Side-chain replacements in a minibinder against an SMI1/KNR4 family protein

The surface that the binder covers is formed by loops, strands and helices of an SMI1/KNR4 family protein from Bacteroidota, and it mixes aromatic and aliphatic side chains with charged ones. All structures and outcomes described here are computed predictions, and none comes from an experiment.

Target sequence: MLLFNSITDVINYLKTNLDDTDITLNKGASKNQIEAVENAYNIKLPDDIRQFYEFADGFISEEDQFRIIDLNEIITDRRDGNELHFAEYLTYCDMWGLKVEPDDHNRYSITYPYKGDIILTNSFTEFLRRFLTGGVFETGGLYDWRDKIIKLQN

Starting binder sequence: MKKRYYFSKKHLKKVFENLDDEEVVKELLKEVGVTDEEDFEEFYERLSYGYEFNRDKIIKYFEEDEN

Co-folded model of the target and the binder:
Amino acid sequence: MLLFNSITDVINYLKTNLDDTDITLNKGASKNQIEAVENAYNIKLPDDIRQFYEFADGFISEEDQFRIIDLNEIITDRRDGNELHFAEYLTYCDMWGLKVEPDDHNRYSITYPYKGDIILTNSFTEFLRRFLTGGVFETGGLYDWRDKIIKLQN
Amino acid sequence: MKKRYYFSKKHLKKVFENLDDEEVVKELLKEVGVTDEEDFEEFYERLSYGYEFNRDKIIKYFEEDEN
Repeated sequence: MLLFNSITDVINYLKTNLDDTDITLNKGASKNQIEAVENAYNIKLPDDIRQFYEFADGFISEEDQFRIIDLNEIITDRRDGNELHFAEYLTYCDMWGLKVEPDDHNRYSITYPYKGDIILTNSFTEFLRRFLTGGVFETGGLYDWRDKIIKLQN
Repeated sequence: MKKRYYFSKKHLKKVFENLDDEEVVKELLKEVGVTDEEDFEEFYERLSYGYEFNRDKIIKYFEEDEN
């Protein structure tokens, strides 16, 4: 069972175990690139999400066909609703979003578009833990976890 | 215990080309190992939603292999 108390734990896990995964990490994002996405969406990135993107500007899991999306693509994919989507499955057949509170950039929600948006978690670390546990379809993975959250919220 | 489905680009293109025929999509998904009815229903919903709301990205993705 993966145990992460912070995004630093996720980063250390990836640094240590990358060869045992199907993940290819992008080079870390620059401060200029982080400022660009913040300006495009008129937000300040949560400290933990910024830390992750400084480590890796997204990544590709080839066998799960899942990406944490790089900041340039997040900027160019900006839509009329100004919703920030940072992860995708199977060439945008599914997506996950980020909503940051305007008054406190470290208060945020990870959202999923299911009959309107639902909140999966307030922790990017937990989101990544779920993906690293079971990918998209495995037990403990993103869809299994989503279904459990939906049941608990109603 | 491993539920991981892999779609080659060519196979995924064929799935999208046949989205209006659920039975054809079901047979195409069986070819990549999607035999669980609940997983099929999830995929069909996701493919249909993605194509409806991300069509331009999906079409562009497949166009890069056509010269």

The 67-residue binder meets the target through its N-terminal loop, first helix and third helix. Each variant is made from the best design so far, the incumbent, and compared with it. Replacements are always in the binder.

Leu12 to Trp is predicted to bind far worse. Leu12, in the first helix, rests against the target's Leu90, whereas the variant has no reliable placement on the target. The indole ring may be too large for this site.

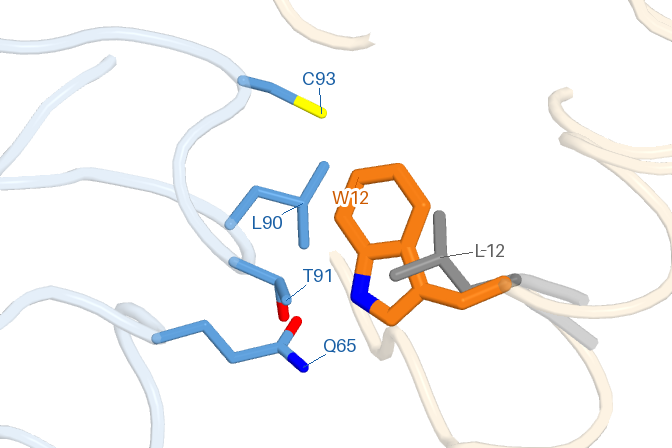
Leu12 to Trp, overlaid on the earlier pose near target Leu90, Thr91 and Cys93, with the old side chain gray, the new one orange and target residues blue. Each close-up shows one of several predicted models, with close polar atoms joined by dashes; the text follows the consensus of the predictions, so the two can differ.

With Arg4 to Glu, Tyr5 to Met and Asn54 to Leu, the predicted effect is negative, and no dependable pose emerges. Arg4 forms salt bridges with the target's Glu63 and Asp64, which a glutamate would be expected to repel. Tyr5 touches target Phe137, and Asn54 hydrogen-bonds to target Arg79 and the Tyr92 backbone, as a leucine side chain cannot. Any of the three could be responsible.

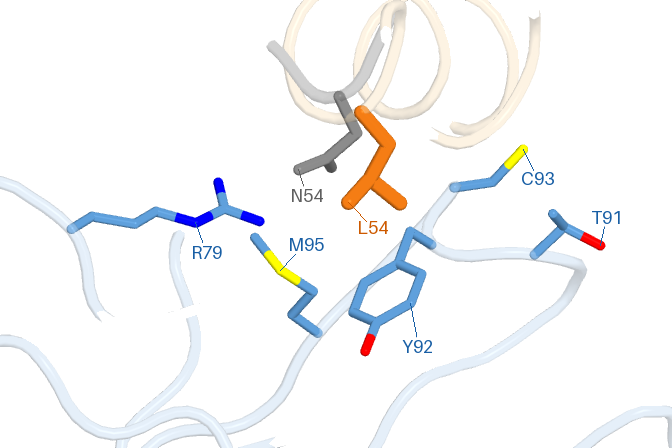
Asn54 to Leu, overlaid on the earlier pose near target Arg79, Tyr92 and Met95.

Arg46 to Leu outperforms the incumbent in silico and is carried forward. In the third helix, the arginine forms a salt bridge with the target's Asp94 and a hydrogen bond to its Tyr112. Leucine gives these up and lies against target Tyr89, Cys93, Asp94 and Tyr114, suggesting that the site favors nonpolar packing over an ion pair. Binder Tyr49 also gains contact with Tyr114, while binder Glu42 leaves the like-charged Asp94 and loses its packing on target Phe137 and Tyr143.

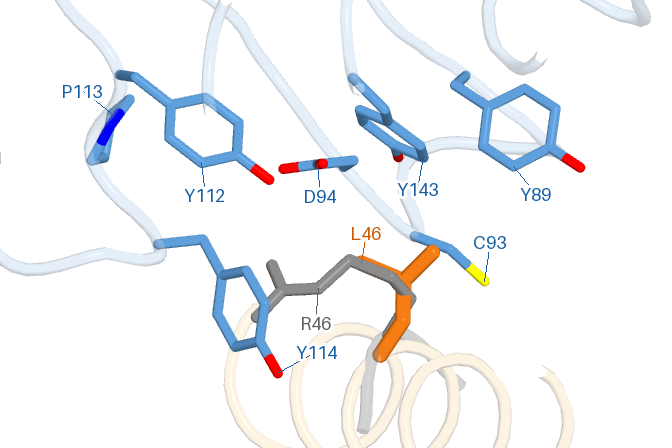
Arg46 to Leu among target Tyr89, Cys93, Asp94, Tyr112 and Tyr114.

A variant with Tyr5 to Val and Leu46 to Asp is much less likely to bind, by the model, and yields no credible complex. Aspartate would put a negative charge among the target's tyrosines and beside its Asp94. This is a plausible cause, although valine also removes the ring that touches target Phe137.

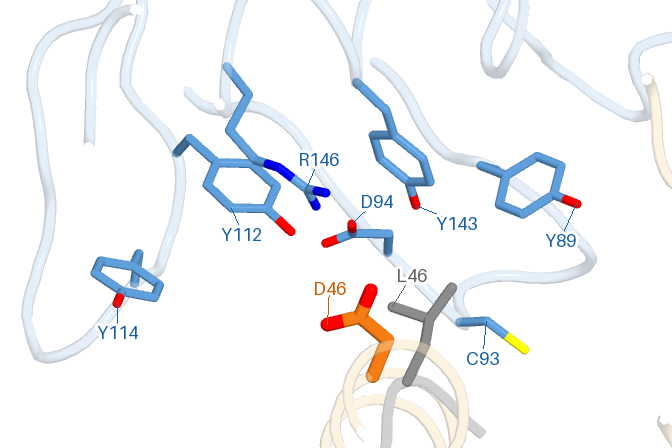
Leu46 to Asp near target Tyr89, Cys93, Asp94 and Tyr114.

Tyr6 to His is predicted to be harmless, with no clear gain, and the incumbent stays. In the N-terminal loop, tyrosine hydrogen-bonds to the target's Glu62 and leans on its Gln65. Histidine keeps the Gln65 contact and bonds to the Glu62 backbone, so either ring appears to serve.

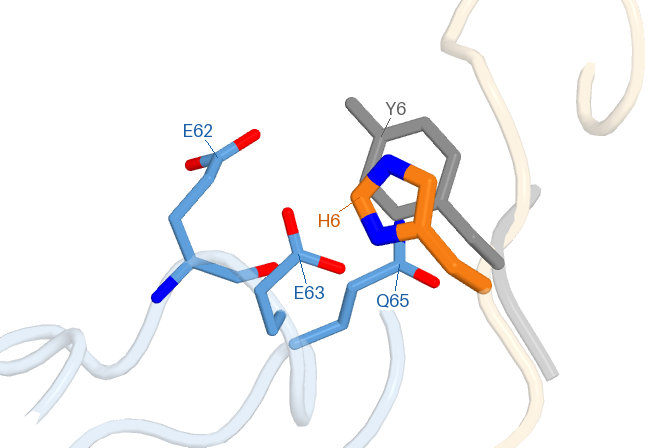
Tyr6 to His beside target Glu62, Glu63 and Gln65.

Together, Glu42 to Lys, Glu45 to Asp and Leu46 to Glu underperform by a wide margin in silico. The pose is uncertain, but lysine would turn the salt bridge between Glu42 and the target's Arg146 into a repulsion, and glutamate would again bring an acid close to target Asp94. Glu45 only grazes target Tyr114, making it a less obvious contributor.

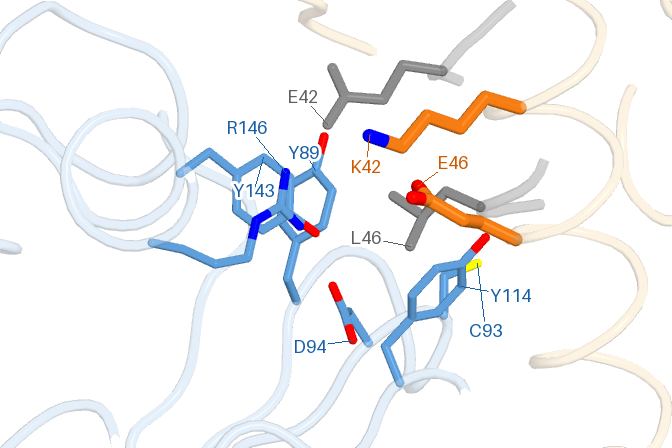
Leu46 to Glu and Glu42 to Lys near target Tyr89, Asp94, Tyr114 and Arg146.

For Tyr5 to Asp, Glu42 to Arg and Glu45 to Gln, the predicted effect is strongly negative, with no settled binding position. Here Leu46 is intact, but position 42 again presents a positive charge to the target's Arg146. Position 5 also exchanges a ring for an acid beside target Phe137, so the cause cannot be isolated.

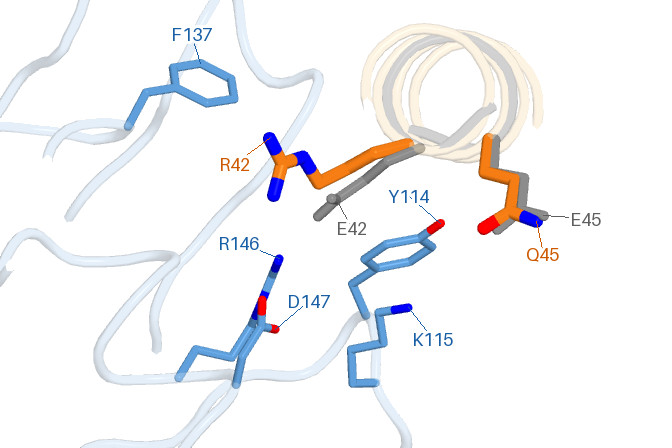
Glu42 to Arg and Glu45 to Gln, overlaid on the earlier pose near target Tyr114, Lys115 and Arg146.

Asn54 to Asp is predicted to be very harmful, and the binder is no longer placed reliably. The asparagine, in the third helix, sits against the target's Tyr92 and Met95 and hydrogen-bonds to its Arg79 and Tyr92 backbone. Aspartate has nearly the same shape but is charged and lacks the amide's hydrogen-bond donor. The site probably needs that neutral amide, even with an arginine nearby.

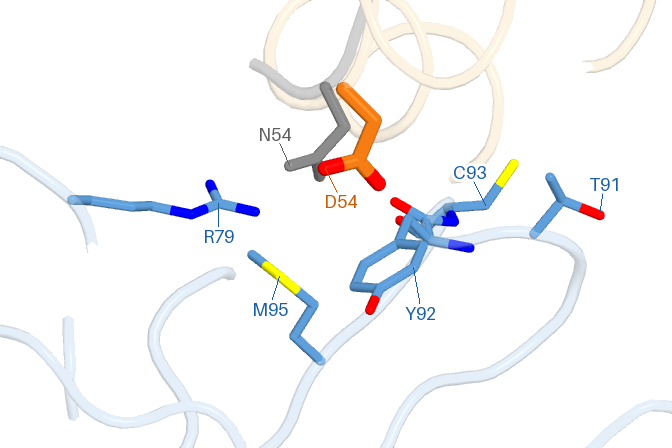
Asn54 to Asp, overlaid on the earlier pose near target Arg79, Tyr92 and Met95.

The pair Lys2 to Arg and Phe53 to Leu is predicted to bind about as well as the incumbent and is not kept. Lys2 hardly reaches the target's Glu138, and Phe53 just brushes its Arg79. Arg2 lies against target Phe137, Glu138 and Tyr143 and pairs with Asp147, while Leu53 meets target Met95. The added contacts bring no evident benefit, perhaps because Arg2 also approaches the target's positive Arg146.

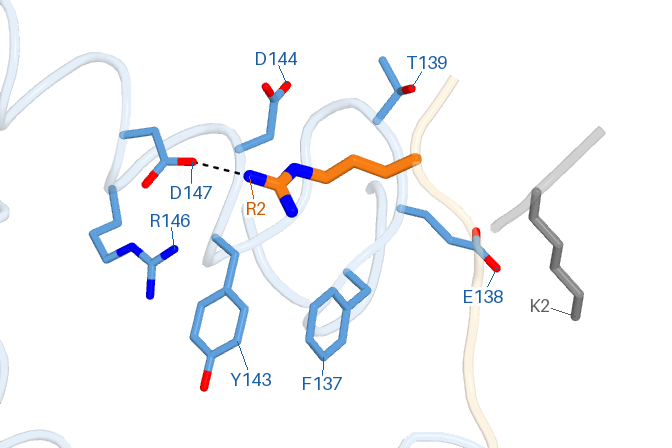
Lys2 to Arg, with the old binder overlaid on the new pose, near target Phe137, Glu138, Tyr143, Arg146 and Asp147.

Tyr49 to Ala with Lys57 to Met makes binding far less likely, by the model, and leaves the pose undetermined. Alanine removes the ring that rests on the target's Tyr114. Methionine could still pack on target Tyr92, as Lys57 does, but cannot reproduce its salt bridge with target Asp77. Either loss may matter.

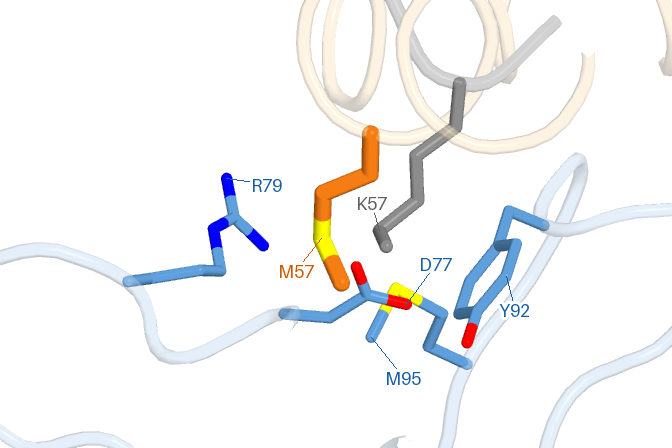
Lys57 to Met near target Asp77, Arg79 and Tyr92.

The variant carrying Tyr6 to Gln and Glu42 to Tyr underperforms in silico. Gln6 bonds to the backbone of the target's Glu63, giving up the contacts with Glu62 and Gln65. Tyr42 packs against target Phe137 and Tyr143 but has only a hydrogen bond to Arg146 in place of the salt bridge. Binder Tyr5 also leaves Phe137, and binder Lys57 comes near the target's like-charged Arg79. The new packing apparently does not offset these changes.

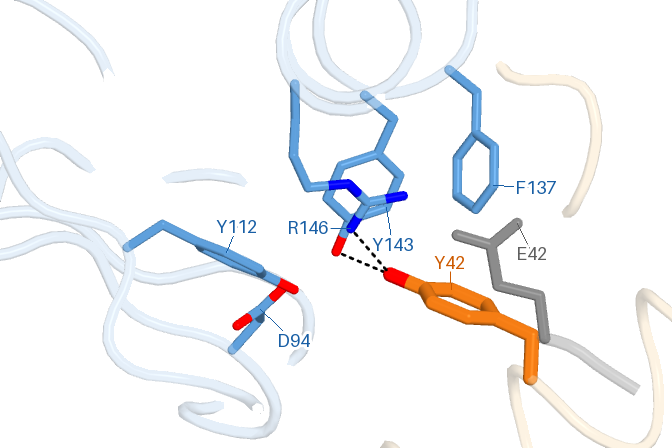
Glu42 to Tyr beside target Phe137, Tyr143 and Arg146.

Combining Tyr6 to Glu, Asn54 to Met and Ile58 to Thr gives a variant predicted to bind much worse, without a trustworthy pose. Glu6 would face the target's acidic Glu62 and Glu63, and Ile58 has only a glancing contact with target Thr91 to lose. Methionine removes the amide at position 54, which fits the earlier results there without singling it out.

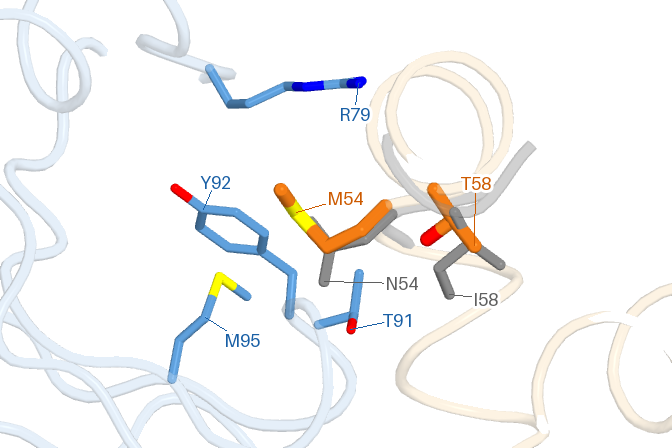
Asn54 to Met and Ile58 to Thr near target Arg79, Thr91, Tyr92 and Met95.

The predicted effect of Leu12 to Phe with Lys57 to His is strongly negative. Phe12 extends the leucine's contact from the target's Leu90 to Thr91 and Cys93. His57 stays against target Asp77 and Tyr92 but trades the salt bridge for a hydrogen bond, and binder Tyr5 loses target Phe137. Crowding at position 12, loss of charge at 57, or both could account for the drop.

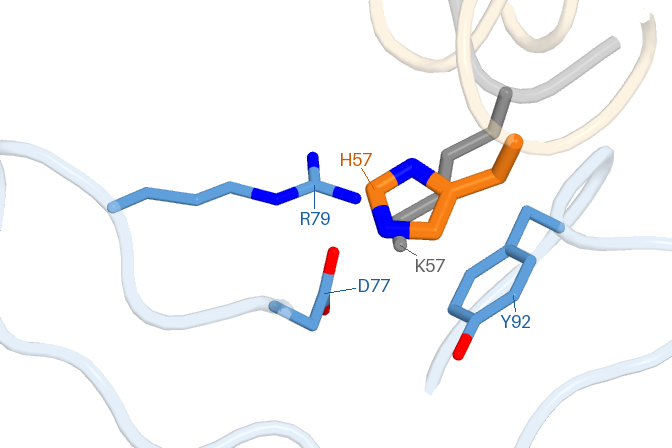
Lys57 to His beside target Asp77, Arg79 and Tyr92.

Lys57 to Tyr, on its own, is predicted to be harmful. The ring packs against the target's Asp77, Thr91 and Tyr92 and hydrogen-bonds to its Glu73, but the salt bridge with Asp77 is gone. Binder Arg4 and Tyr5 also lose their packing on target Glu63 and Phe137, respectively. As with methionine and histidine, the result suggests that this acidic region favors a positive side chain.

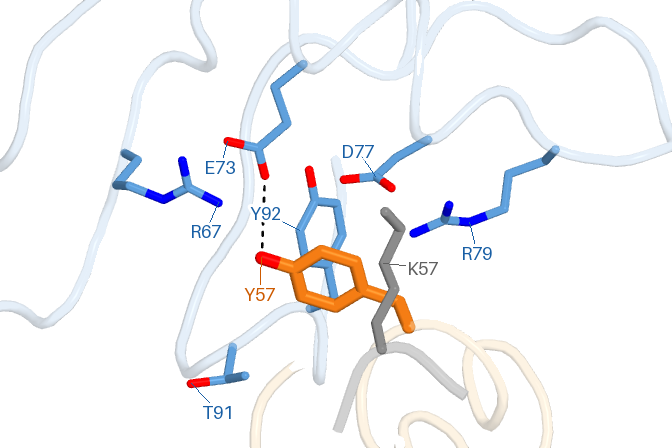
Lys57 to Tyr near target Glu73, Asp77, Thr91 and Tyr92.

With Lys57 to Arg and Tyr61 to Arg, the binder is more likely to bind, by the model, and both replacements enter the incumbent. Arg57 keeps the packing on target Asp77 and Tyr92 and hydrogen-bonds to His85 and the Asp77 backbone. Arg61 retains the tyrosine's contact with target Thr91 and adds salt bridges to Glu73 and Asp77. Binder Lys60 now pairs with Asp77 too, and binder Tyr49 bonds to the target's Tyr114 backbone. These gains seem to outweigh the proximity of target Arg67 and Arg79, and the loss of the Tyr5 contact with target Phe137 and the Glu42 bridge to target Arg146.

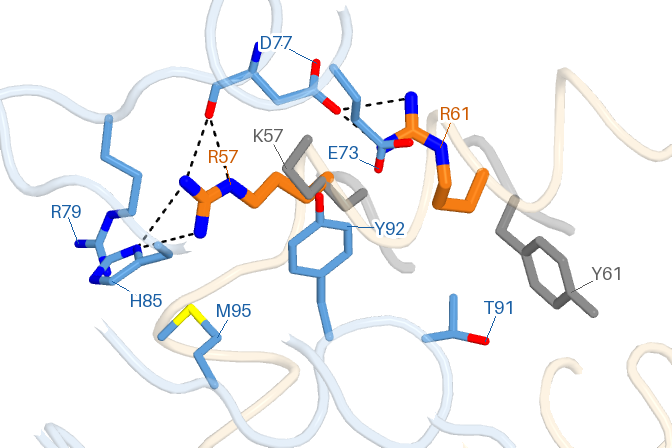
Lys57 to Arg and Tyr61 to Arg near target Glu73, Asp77, Arg79, His85 and Tyr92.

Tyr5 to Lys has a neutral predicted effect and is not adopted. In this incumbent, Tyr5 only skims the target's Gln65 and Tyr89, and lysine does much the same while also brushing Phe137. Binder Phe43 gains contact with target Leu90, and binder Arg4 loses its bridge to target Asp64, with no clear net change.

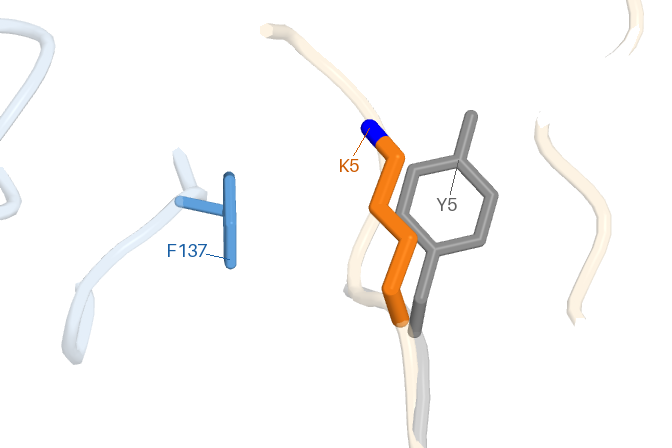
Tyr5 to Lys near target Phe137.

Lys2 to Leu, Phe43 to Tyr and Phe53 to Glu are together predicted to bind better, and this variant becomes the incumbent. Leu2 packs on the target's Phe137, which lysine scarcely touches. Position 43 shifts from Phe137 to target Tyr89 and Leu90, its new hydroxyl allowing a hydrogen bond to Tyr89. Glu53 exchanges packing on target Arg79 and Met95 for a salt bridge and a backbone hydrogen bond to Arg79. Binder Arg4 and Tyr6 also gain contacts with target Asp64 and Glu62, respectively. Each replacement suits its neighbors chemically, but their contributions cannot be separated.

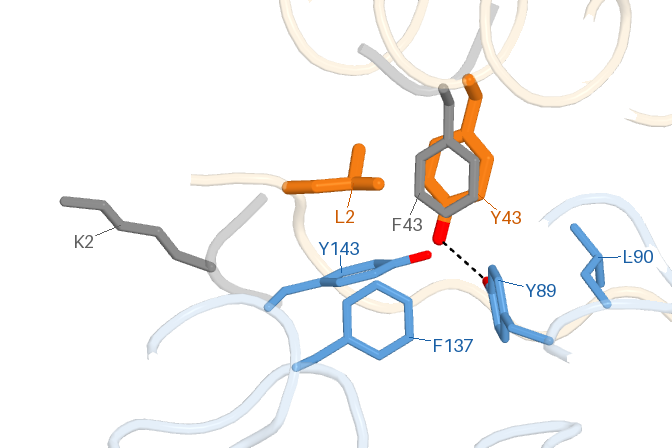
Phe43 to Tyr and Lys2 to Leu near target Tyr89, Leu90 and Phe137.

Val15 to Ile with Glu52 to Lys performs on a par with the incumbent in silico and is set aside. Neither position makes lasting contact with the target before or after. Binder Glu45 loses a salt bridge to the target's Lys115 at no apparent cost.

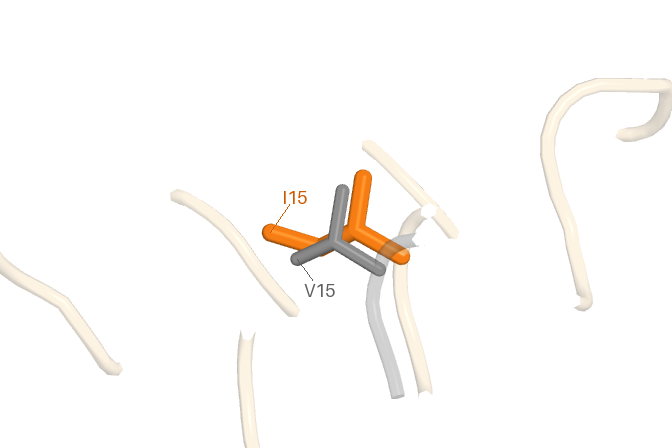
Val15 to Ile, with no target residue close enough to be drawn.

Tyr5 to Phe leaves predicted binding essentially unchanged, and tyrosine is retained. Both rings make only marginal contact with the target's Gln65 and Tyr89, so the hydroxyl appears dispensable.

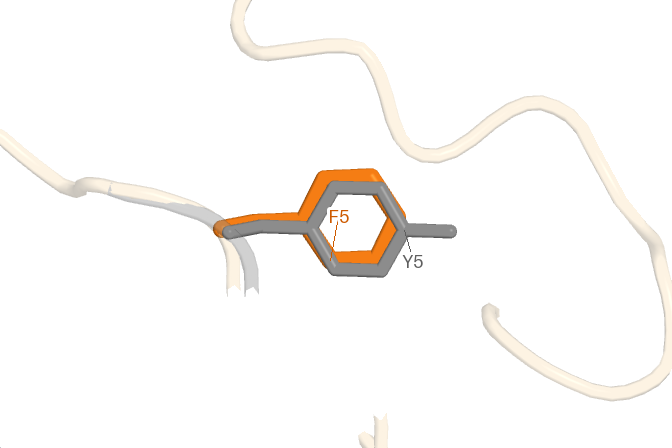
Tyr5 to Phe, with no target residue near enough to be shown.

The best design overall carries Lys2 to Leu, Phe43 to Tyr, Arg46 to Leu, Phe53 to Glu, Lys57 to Arg and Tyr61 to Arg. It is predicted to bind far better than the starting design, and its interface is modelled with confidence.

Final binder sequence: MLKRYYFSKKHLKKVFENLDDEEVVKELLKEVGVTDEEDFEEYYELLSYGYEENRDRIIKRFEEDEN

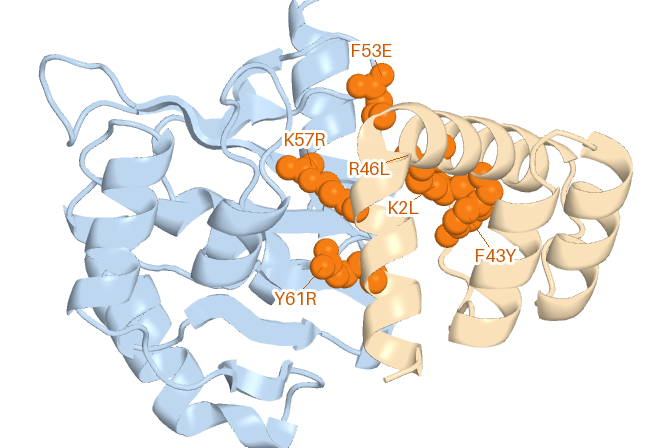
The final complex, with the target pale blue, the binder pale orange and the side chains that differ from the start as orange spheres.

For this target, the predictions favor a nonpolar center flanked by matched charges. The clearest evidence, from single replacements, supports leucine at binder position 46 against target Tyr89, Cys93 and Tyr114, a neutral amide at 54 by the target's Tyr92 backbone, leucine over tryptophan at 12 against target Leu90, and a positive side chain at 57 near target Asp77. Combined replacements support Arg61 toward the target's Glu73 and Asp77, Glu53 toward its Arg79, Tyr43 against its Tyr89 and Leu2 on its Phe137. The binder's loop also holds target Glu62 to Gln65 through Arg4, a ring at position 6 and the Phe7 backbone, while positions 5, 15 and 52 appear tolerant in the later designs. The predictions disfavor aromatic bulk at 12, loss of the amide at 54 and loss of charge at 57, and, less certainly, acids at 4, 6 or 46 and positive residues at 42.